The binder, an antibody Fv, covers a largely helical face of a bacterial HigA family addiction module antidote protein. Hydrophobic side chains lie among acidic ones on this surface, with short loops at its edges.

Target: MTHHKLPPIYPGEILKEEFLDPMGITPYRLAKDIGVPQIHISQILHGKRSITPITAIRLGLYFGNSPQFWMNLQTDYELEILEDKAEQEGKKASIKVTRPDGNVVTFGGNMPRGEETEPMASGVG

Starting design: VH: EVQLVESGGGLVQPGGSLRLSCAASGFTVDDYFMHWVRKAPGKGLEWVARIYAKSGTTRYADSVKGRFTISADTSKNTAYLQMNSLRAEDTAVYYCSRLILNEPHGLDYWGQGTLVTVSS VL: DIQMTQSPSSLSASVGDRVTITCRASQDIYFFVAWYQEKPGKAPKLLIYSATSLQSGVPSRFSGSRSGTDFTLTISSLQPEDFATYYCQQFFVGGSTFGQGTKVEIK

Structure prediction before any mutation:
């Protein structure tokens, strides 16, 4: 039932710890070789900038892995940040959506749950 | 064809030393992370160490840190594990392996293993 | 250190059974998990890499999945050659660790 998420690891940390440092590649050399501004690499490495699809393509070409590897890292990070925020801040950070059948479902906490409501005609809006 | 061949295992007394070799063919050791993994009798797999030969960067399991040294000789296309201050619990079959390049979360080729026995 | 808690430690199954083996990581490790098959006297064989990707040459009855920090290896229809010991391995920052292993035995 209870699932305590550890702090999300931003993609720049993976880039640094699993690629740059072990391979002896400096952030300057990476930026130069893949053709992006050095400030963008620095920001990615410090968790200040997202990996965009075009950057994911450039990183994939450089390291020989798929752009999807990098996009998965970024997507997982962003979703986990939102899950942690909703868990820590409760209703203030939760997201509610009404399905086509009128059921309300909530993202946040340990388990997505719809609020069971009887379908009701809303006023003509 | 990718092959990894371990050698250098044998019988050694506690406190002794051995050097294991992992000769690679069918790929260049420089291009890959190389790993050592061991399996003690009656126990599961235990990761030991990794190296990226091009940079010399290494990582070690806590159980061997300070006693074992992983290295590579790119001219011989060979990785090594220098094992010092050996203990009875280091008795195991030692495998070398390489990490997948494209999605680096799997050891795709393994050698046959070499047995190290630490016994008085 | 990241712990990989593998369960069960052993199981008995018949040919044709669906077999499920689980590893739980002590922290979020994203998809940085591999699964291996080990038979007596032989080196381990990679089955699944990056949590869900089937290694070349591995039968499609093997699959991997991830839900948060829970990772699962499934054999959809157990074959005689699948009686072996299975391990998960994590590849996250600070090193690597294996689960304790699951021995799959003939019933």

The structures described here are computed, and every effect on binding is a prediction rather than a measurement. H: and L: mark the binder's heavy and light chains, and residues without a prefix belong to the target. Numbering runs sequentially along each chain.

## Design 1: L:G94K

L:G94, in CDR-L3, has no lasting contact with the target. Replacing it with lysine is predicted to be tolerated, and the starting design stays. The lysine finds no steady partner either, which may explain the indifference, although H:R50 gains a salt bridge to E18.

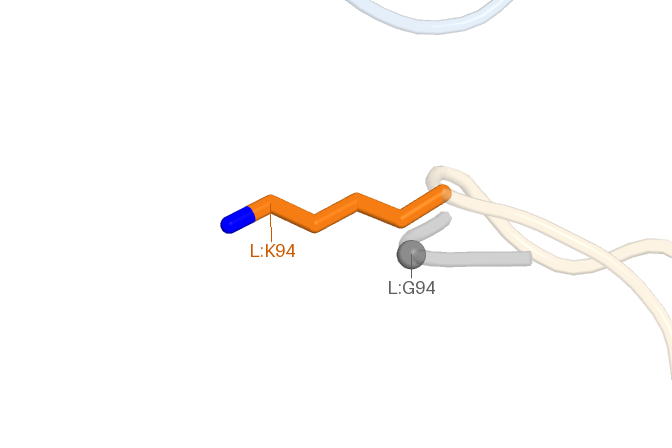
L:G94K has no target residue near enough to draw; close-ups show old side chains gray, new ones orange and target residues blue. Dashes in these pictures mark polar contacts in a single prediction; a bond that most other predictions lack is treated as absent in the text.

## Design 2: H:F33L, L:Q27V

H:F33 in CDR-H1 rests against P22 and M23, while L:Q27 in CDR-L1 touches L6. Together, the changes are predicted to be severely damaging and are dropped. No reliable binding arrangement emerges. Losing the ring over proline and methionine could be costly, but neither change is tested alone.

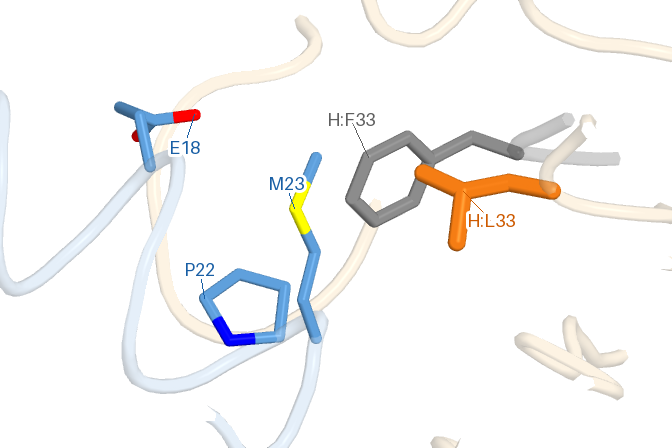
H:F33L with target E18, P22 and M23.

## Design 3: H:T57W

H:T57, in CDR-H2, touches P22 and hydrogen-bonds to its backbone. Tryptophan here is predicted to be advantageous, making this the best design so far. It gives up the hydrogen bond but covers both D21 and P22, while H:R50 and H:R59 form salt bridges with E18 and E17. A broad ring probably suits the proline surface better than a small polar group.

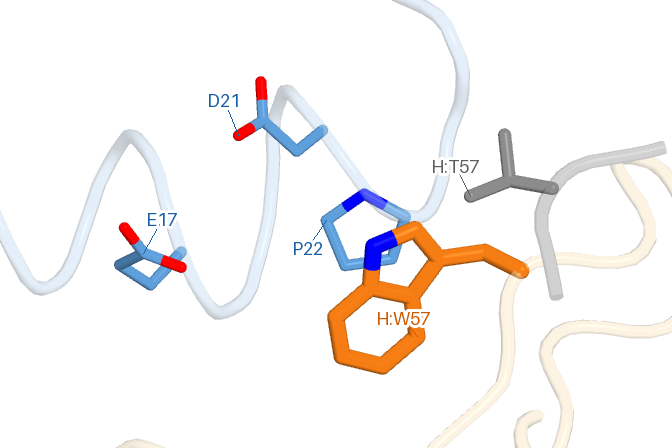
H:T57W with target E17, D21 and P22.

## Design 4: H:L101F

H:L101, in CDR-H3, makes no consistent target contact. The change is predicted to be tolerated and is not kept. Phenylalanine only grazes F63, probably too lightly to matter, and L:D28 loses a salt bridge to R113.

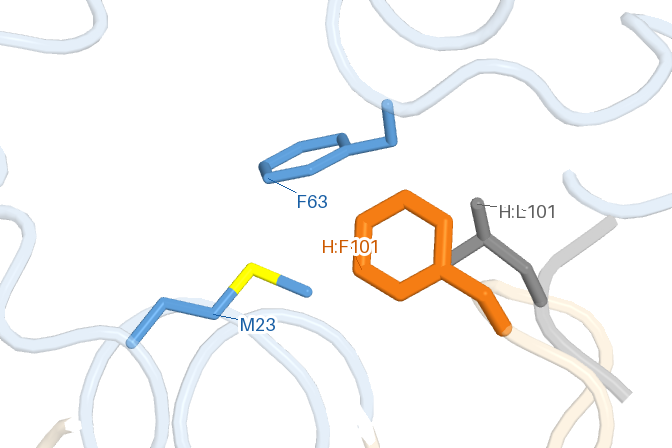
H:L101F with target M23 and F63.

## Design 5: H:L101F, L:D28A

The same change at the uncontacted H:L101 now accompanies one in CDR-L1, where L:D28 pairs with R113 but also lies against the like-charged E80. This combination is predicted to be advantageous, and both changes carry forward.

L:A28 still touches E80, H:F101 brushes F63 and G64, and H:N102 gains hydrogen bonds to F63 and N65. Since H:L101F alone makes little difference, relief of the repulsion with E80 is the likely benefit, though the changes may cooperate.

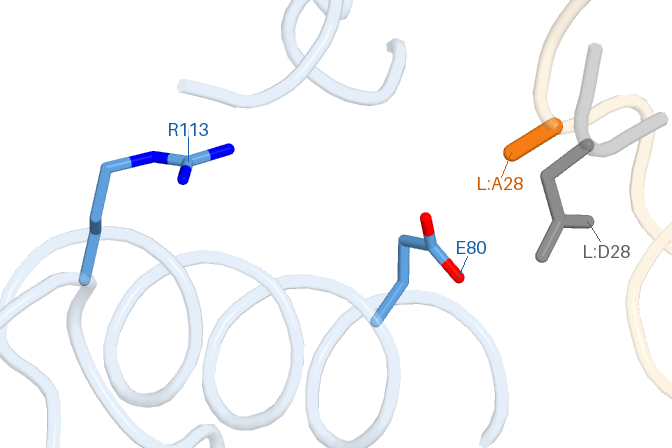
L:D28A with target E80 and R113.

## Design 6: H:R50D, L:F92Y

H:R50 in CDR-H2 forms a salt bridge with E18, and L:F92 in CDR-L3 sits against I9 and I14. The pair is predicted to be tolerated, and design 5 remains the best design so far. The aspartate has no steady partner, while the tyrosine leaves I14 but hydrogen-bonds to the I9 backbone. Either the salt bridge matters little, or gains elsewhere offset its loss.

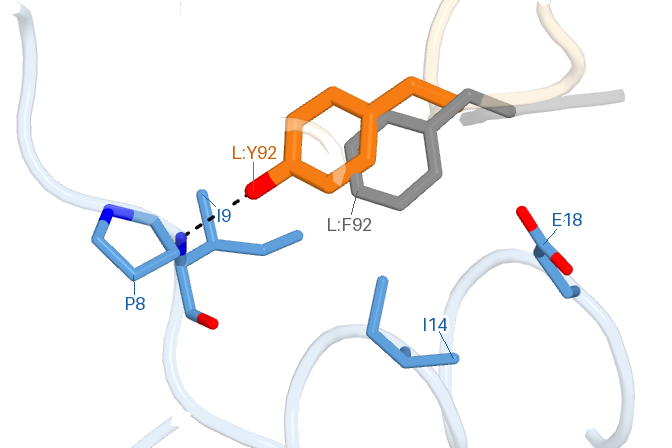
L:F92Y with target P8, I9, I14 and E18.

## Design 7: H:N102R, L:F31W, L:V93I, L:G94K

H:N102 in CDR-H3 hydrogen-bonds to F63 and N65, and L:F31 in CDR-L1 covers F69, N72 and L73. In CDR-L3, L:V93 touches E17 and E18, with a backbone hydrogen bond to the latter, and L:G94 skims E18. The set is predicted to be advantageous, so all four are kept.

H:R102 retains the bond to the F63 backbone and reaches M23. L:W31 extends to D76, L:I93 adds I9 and I14, and L:K94 has no steady contact. Wider coverage plausibly helps, but no single change can take the credit.

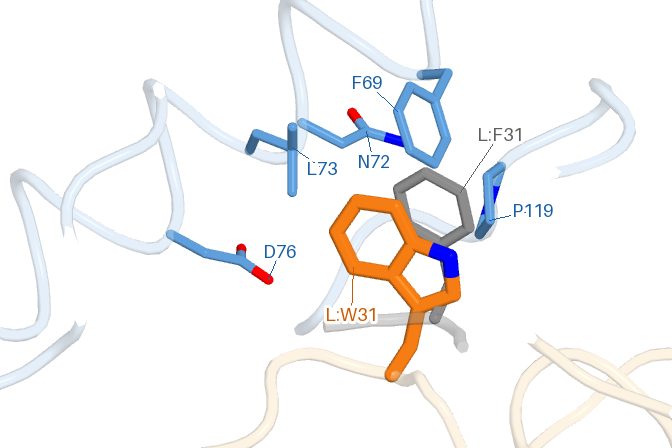
L:F31W with target F69, N72, L73, D76 and P119.

## Design 8: L:W31Q

L:W31 spans F69, N72, L73 and D76. Glutamine in its place is predicted to be damaging, and tryptophan stays. The same four residues are now only lightly touched, suggesting that a flexible polar chain cannot replace an aromatic ring over F69 and L73.

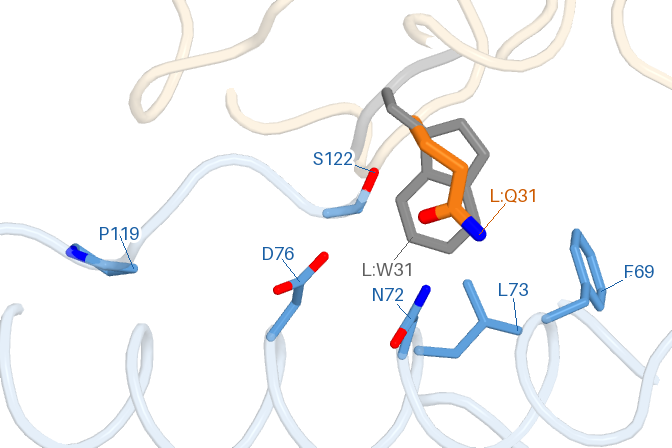
L:W31Q with target residues including F69, N72, L73 and D76.

## Design 9: H:W57T, H:R102N

Two positions revert to their starting residues. H:W57 lies on P22, and H:R102 touches M23 and bonds to the F63 backbone. The double reversal is predicted to be damaging and is discarded.

The binder moves, with threonine regaining its bond to P22 and asparagine merely brushing F63, G64 and N65. This agrees with the benefit of tryptophan in design 3, but leaves the arginine's share uncertain.

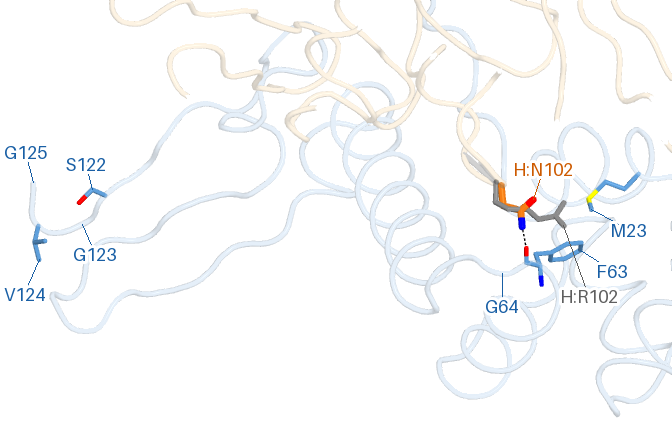
H:R102N with target residues including M23, F63 and G64.

## Design 10: L:I93V

L:I93 contacts I9, I14 and E17, and its backbone bonds to E18. A return to valine is predicted to be tolerated, so design 7 stands. The binder repositions and valine touches only I9. The extra isoleucine contacts therefore seem dispensable in this setting.

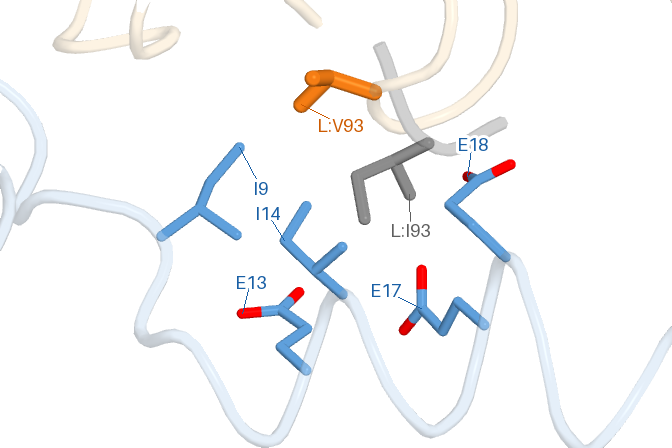
L:I93V with target I9, E13, I14, E17 and E18.

## Design 11: H:E103V

H:E103, in CDR-H3, has only a glancing contact with the terminal G125. Valine is predicted to be damaging and is not adopted. It skims F63, G64 and N65 as the binder shifts, and three contacts disappear: H:R102 with M23, L:W31 with F69, and L:F32 with L73. The cost may be indirect, through loop shape, since the glutamate's own contact does not explain it.

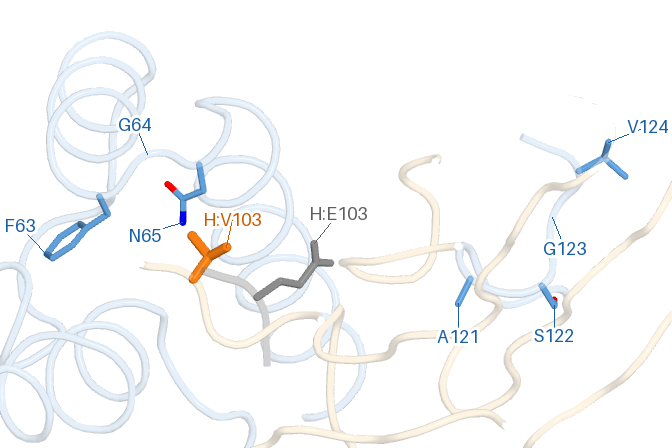
H:E103V with target residues including F63, G64 and N65.

## Design 12: H:R59Y, L:Y30M, L:F32Y, L:I93G

H:R59 in CDR-H2 pairs with E17. In CDR-L1, L:Y30 bonds to the I9 backbone and touches I14, L73, D76 and Y77, while L:F32 meets I14, F69 and L73. L:I93 contacts I9, I14, E17 and E18. Changing all four is predicted to be highly damaging, and none is retained.

The complex cannot be modelled with confidence. A salt bridge, a hydrogen bond and hydrophobic packing are all at stake, so the cause cannot be narrowed down.

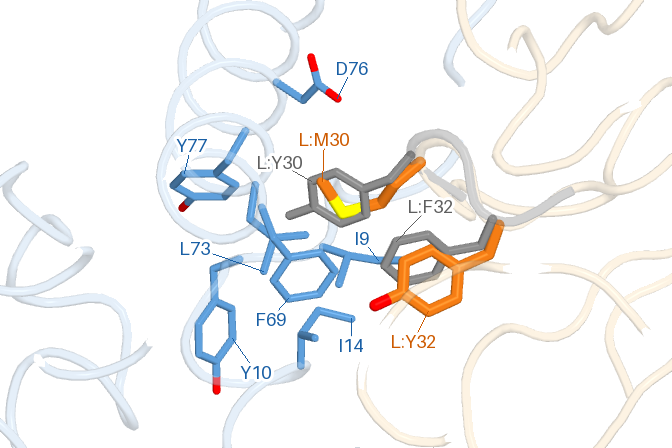
L:Y30M and L:F32Y with target residues including I9, I14, F69 and L73.

## Design 13: L:T52G

L:T52, in CDR-L2, does not steadily engage the target. Its replacement is predicted to be tolerated, leaving design 7 in place. Glycine just reaches S122. The binder settles differently, bringing H:F101 onto F19 and M23 and H:R102 from M23 to G64, while CDR-L3 loses contacts with I9 and E17. These exchanges may cancel out.

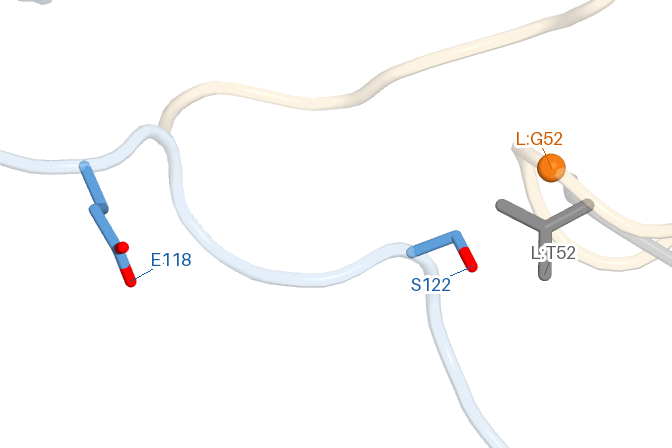
L:T52G with target E118 and S122.

## Design 14: L:F92I

L:F92 lies against I9 and I14. The switch to isoleucine is predicted to be advantageous and becomes part of the best design so far. It touches the same two residues, but the binder adjusts: H:F101 meets F19 and M23, H:R102 trades M23 for G64, and L:Y30 leaves I14 and L73.

A compact branched side chain may fit the two target isoleucines better than a ring. The contacts alone do not settle this, since the same CDR-H3 gains bring no net benefit in design 13.

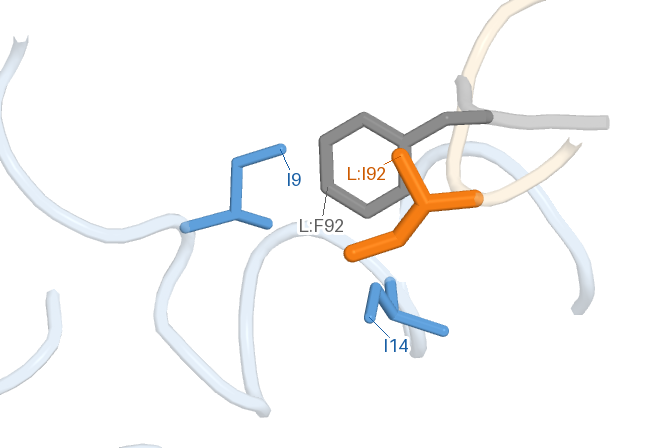
L:F92I with target I9 and I14.

## Design 15: L:A28F, L:Y30V

L:A28 touches E80, while L:Y30 bonds to the I9 backbone and rests against D76 and Y77. These changes are predicted to be strongly damaging, and both are dropped.

L:F28 reaches P8, D76 and E80 and forms a backbone hydrogen bond with I9. L:V30 touches L73 and D76 but loses the tyrosine's bond and Y77, and CDR-L3 sheds several contacts. Loss of the tyrosine or crowding by phenylalanine could each be responsible.

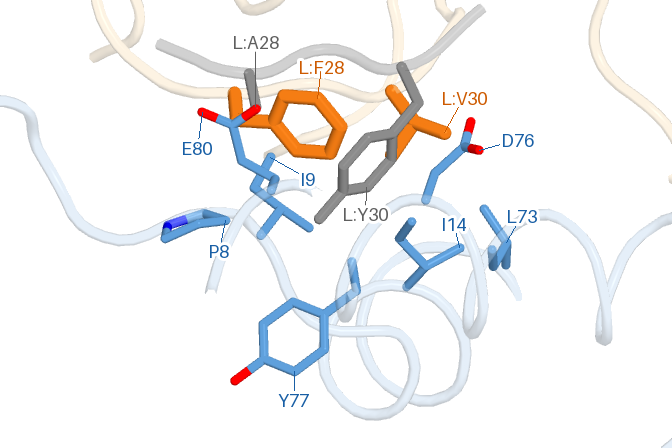
L:A28F and L:Y30V with target residues including P8, I9, D76, Y77 and E80.

## What the predictions favor

Design 14 is the best overall, with a confidently modelled interface and much better predicted binding than the start. It carries H:T57W, H:L101F, H:N102R, L:D28A, L:F31W, L:F92I, L:V93I and L:G94K.

Final design: VH: EVQLVESGGGLVQPGGSLRLSCAASGFTVDDYFMHWVRKAPGKGLEWVARIYAKSGWTRYADSVKGRFTISADTSKNTAYLQMNSLRAEDTAVYYCSRLIFREPHGLDYWGQGTLVTVSS VL: DIQMTQSPSSLSASVGDRVTITCRASQAIYWFVAWYQEKPGKAPKLLIYSATSLQSGVPSRFSGSRSGTDFTLTISSLQPEDFATYYCQQFIIKGSTFGQGTKVEIK

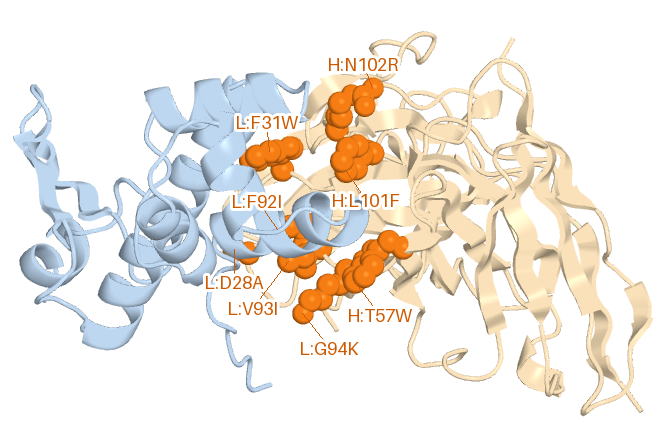
The final complex, with the target pale blue, the binder pale orange and side chains that differ from the start as orange spheres.

The predictions favor well-fitted hydrophobic coverage: tryptophan at H:57 over P22, a large aromatic at L:31 over F69 and L73, and isoleucine at L:92 against I9 and I14. Beside E80, they favor a small neutral residue at L:28 over an acid. Glutamate is preferred to valine at H:103, and in the final model it hydrogen-bonds to S66.

H:F33, L:Y30 and L:F32 appear worth preserving, although each is altered only alongside other changes. H:R50, H:R59 and the framework residue L:R66 complement E18, E17 and D76, but none is shown to be essential. L:52, L:93 and L:94 allow some variation. The changes to avoid are those that shrink the aromatic side chains covering P22, F69 and L73, put negative charge back beside E80, or disturb several established contacts at once.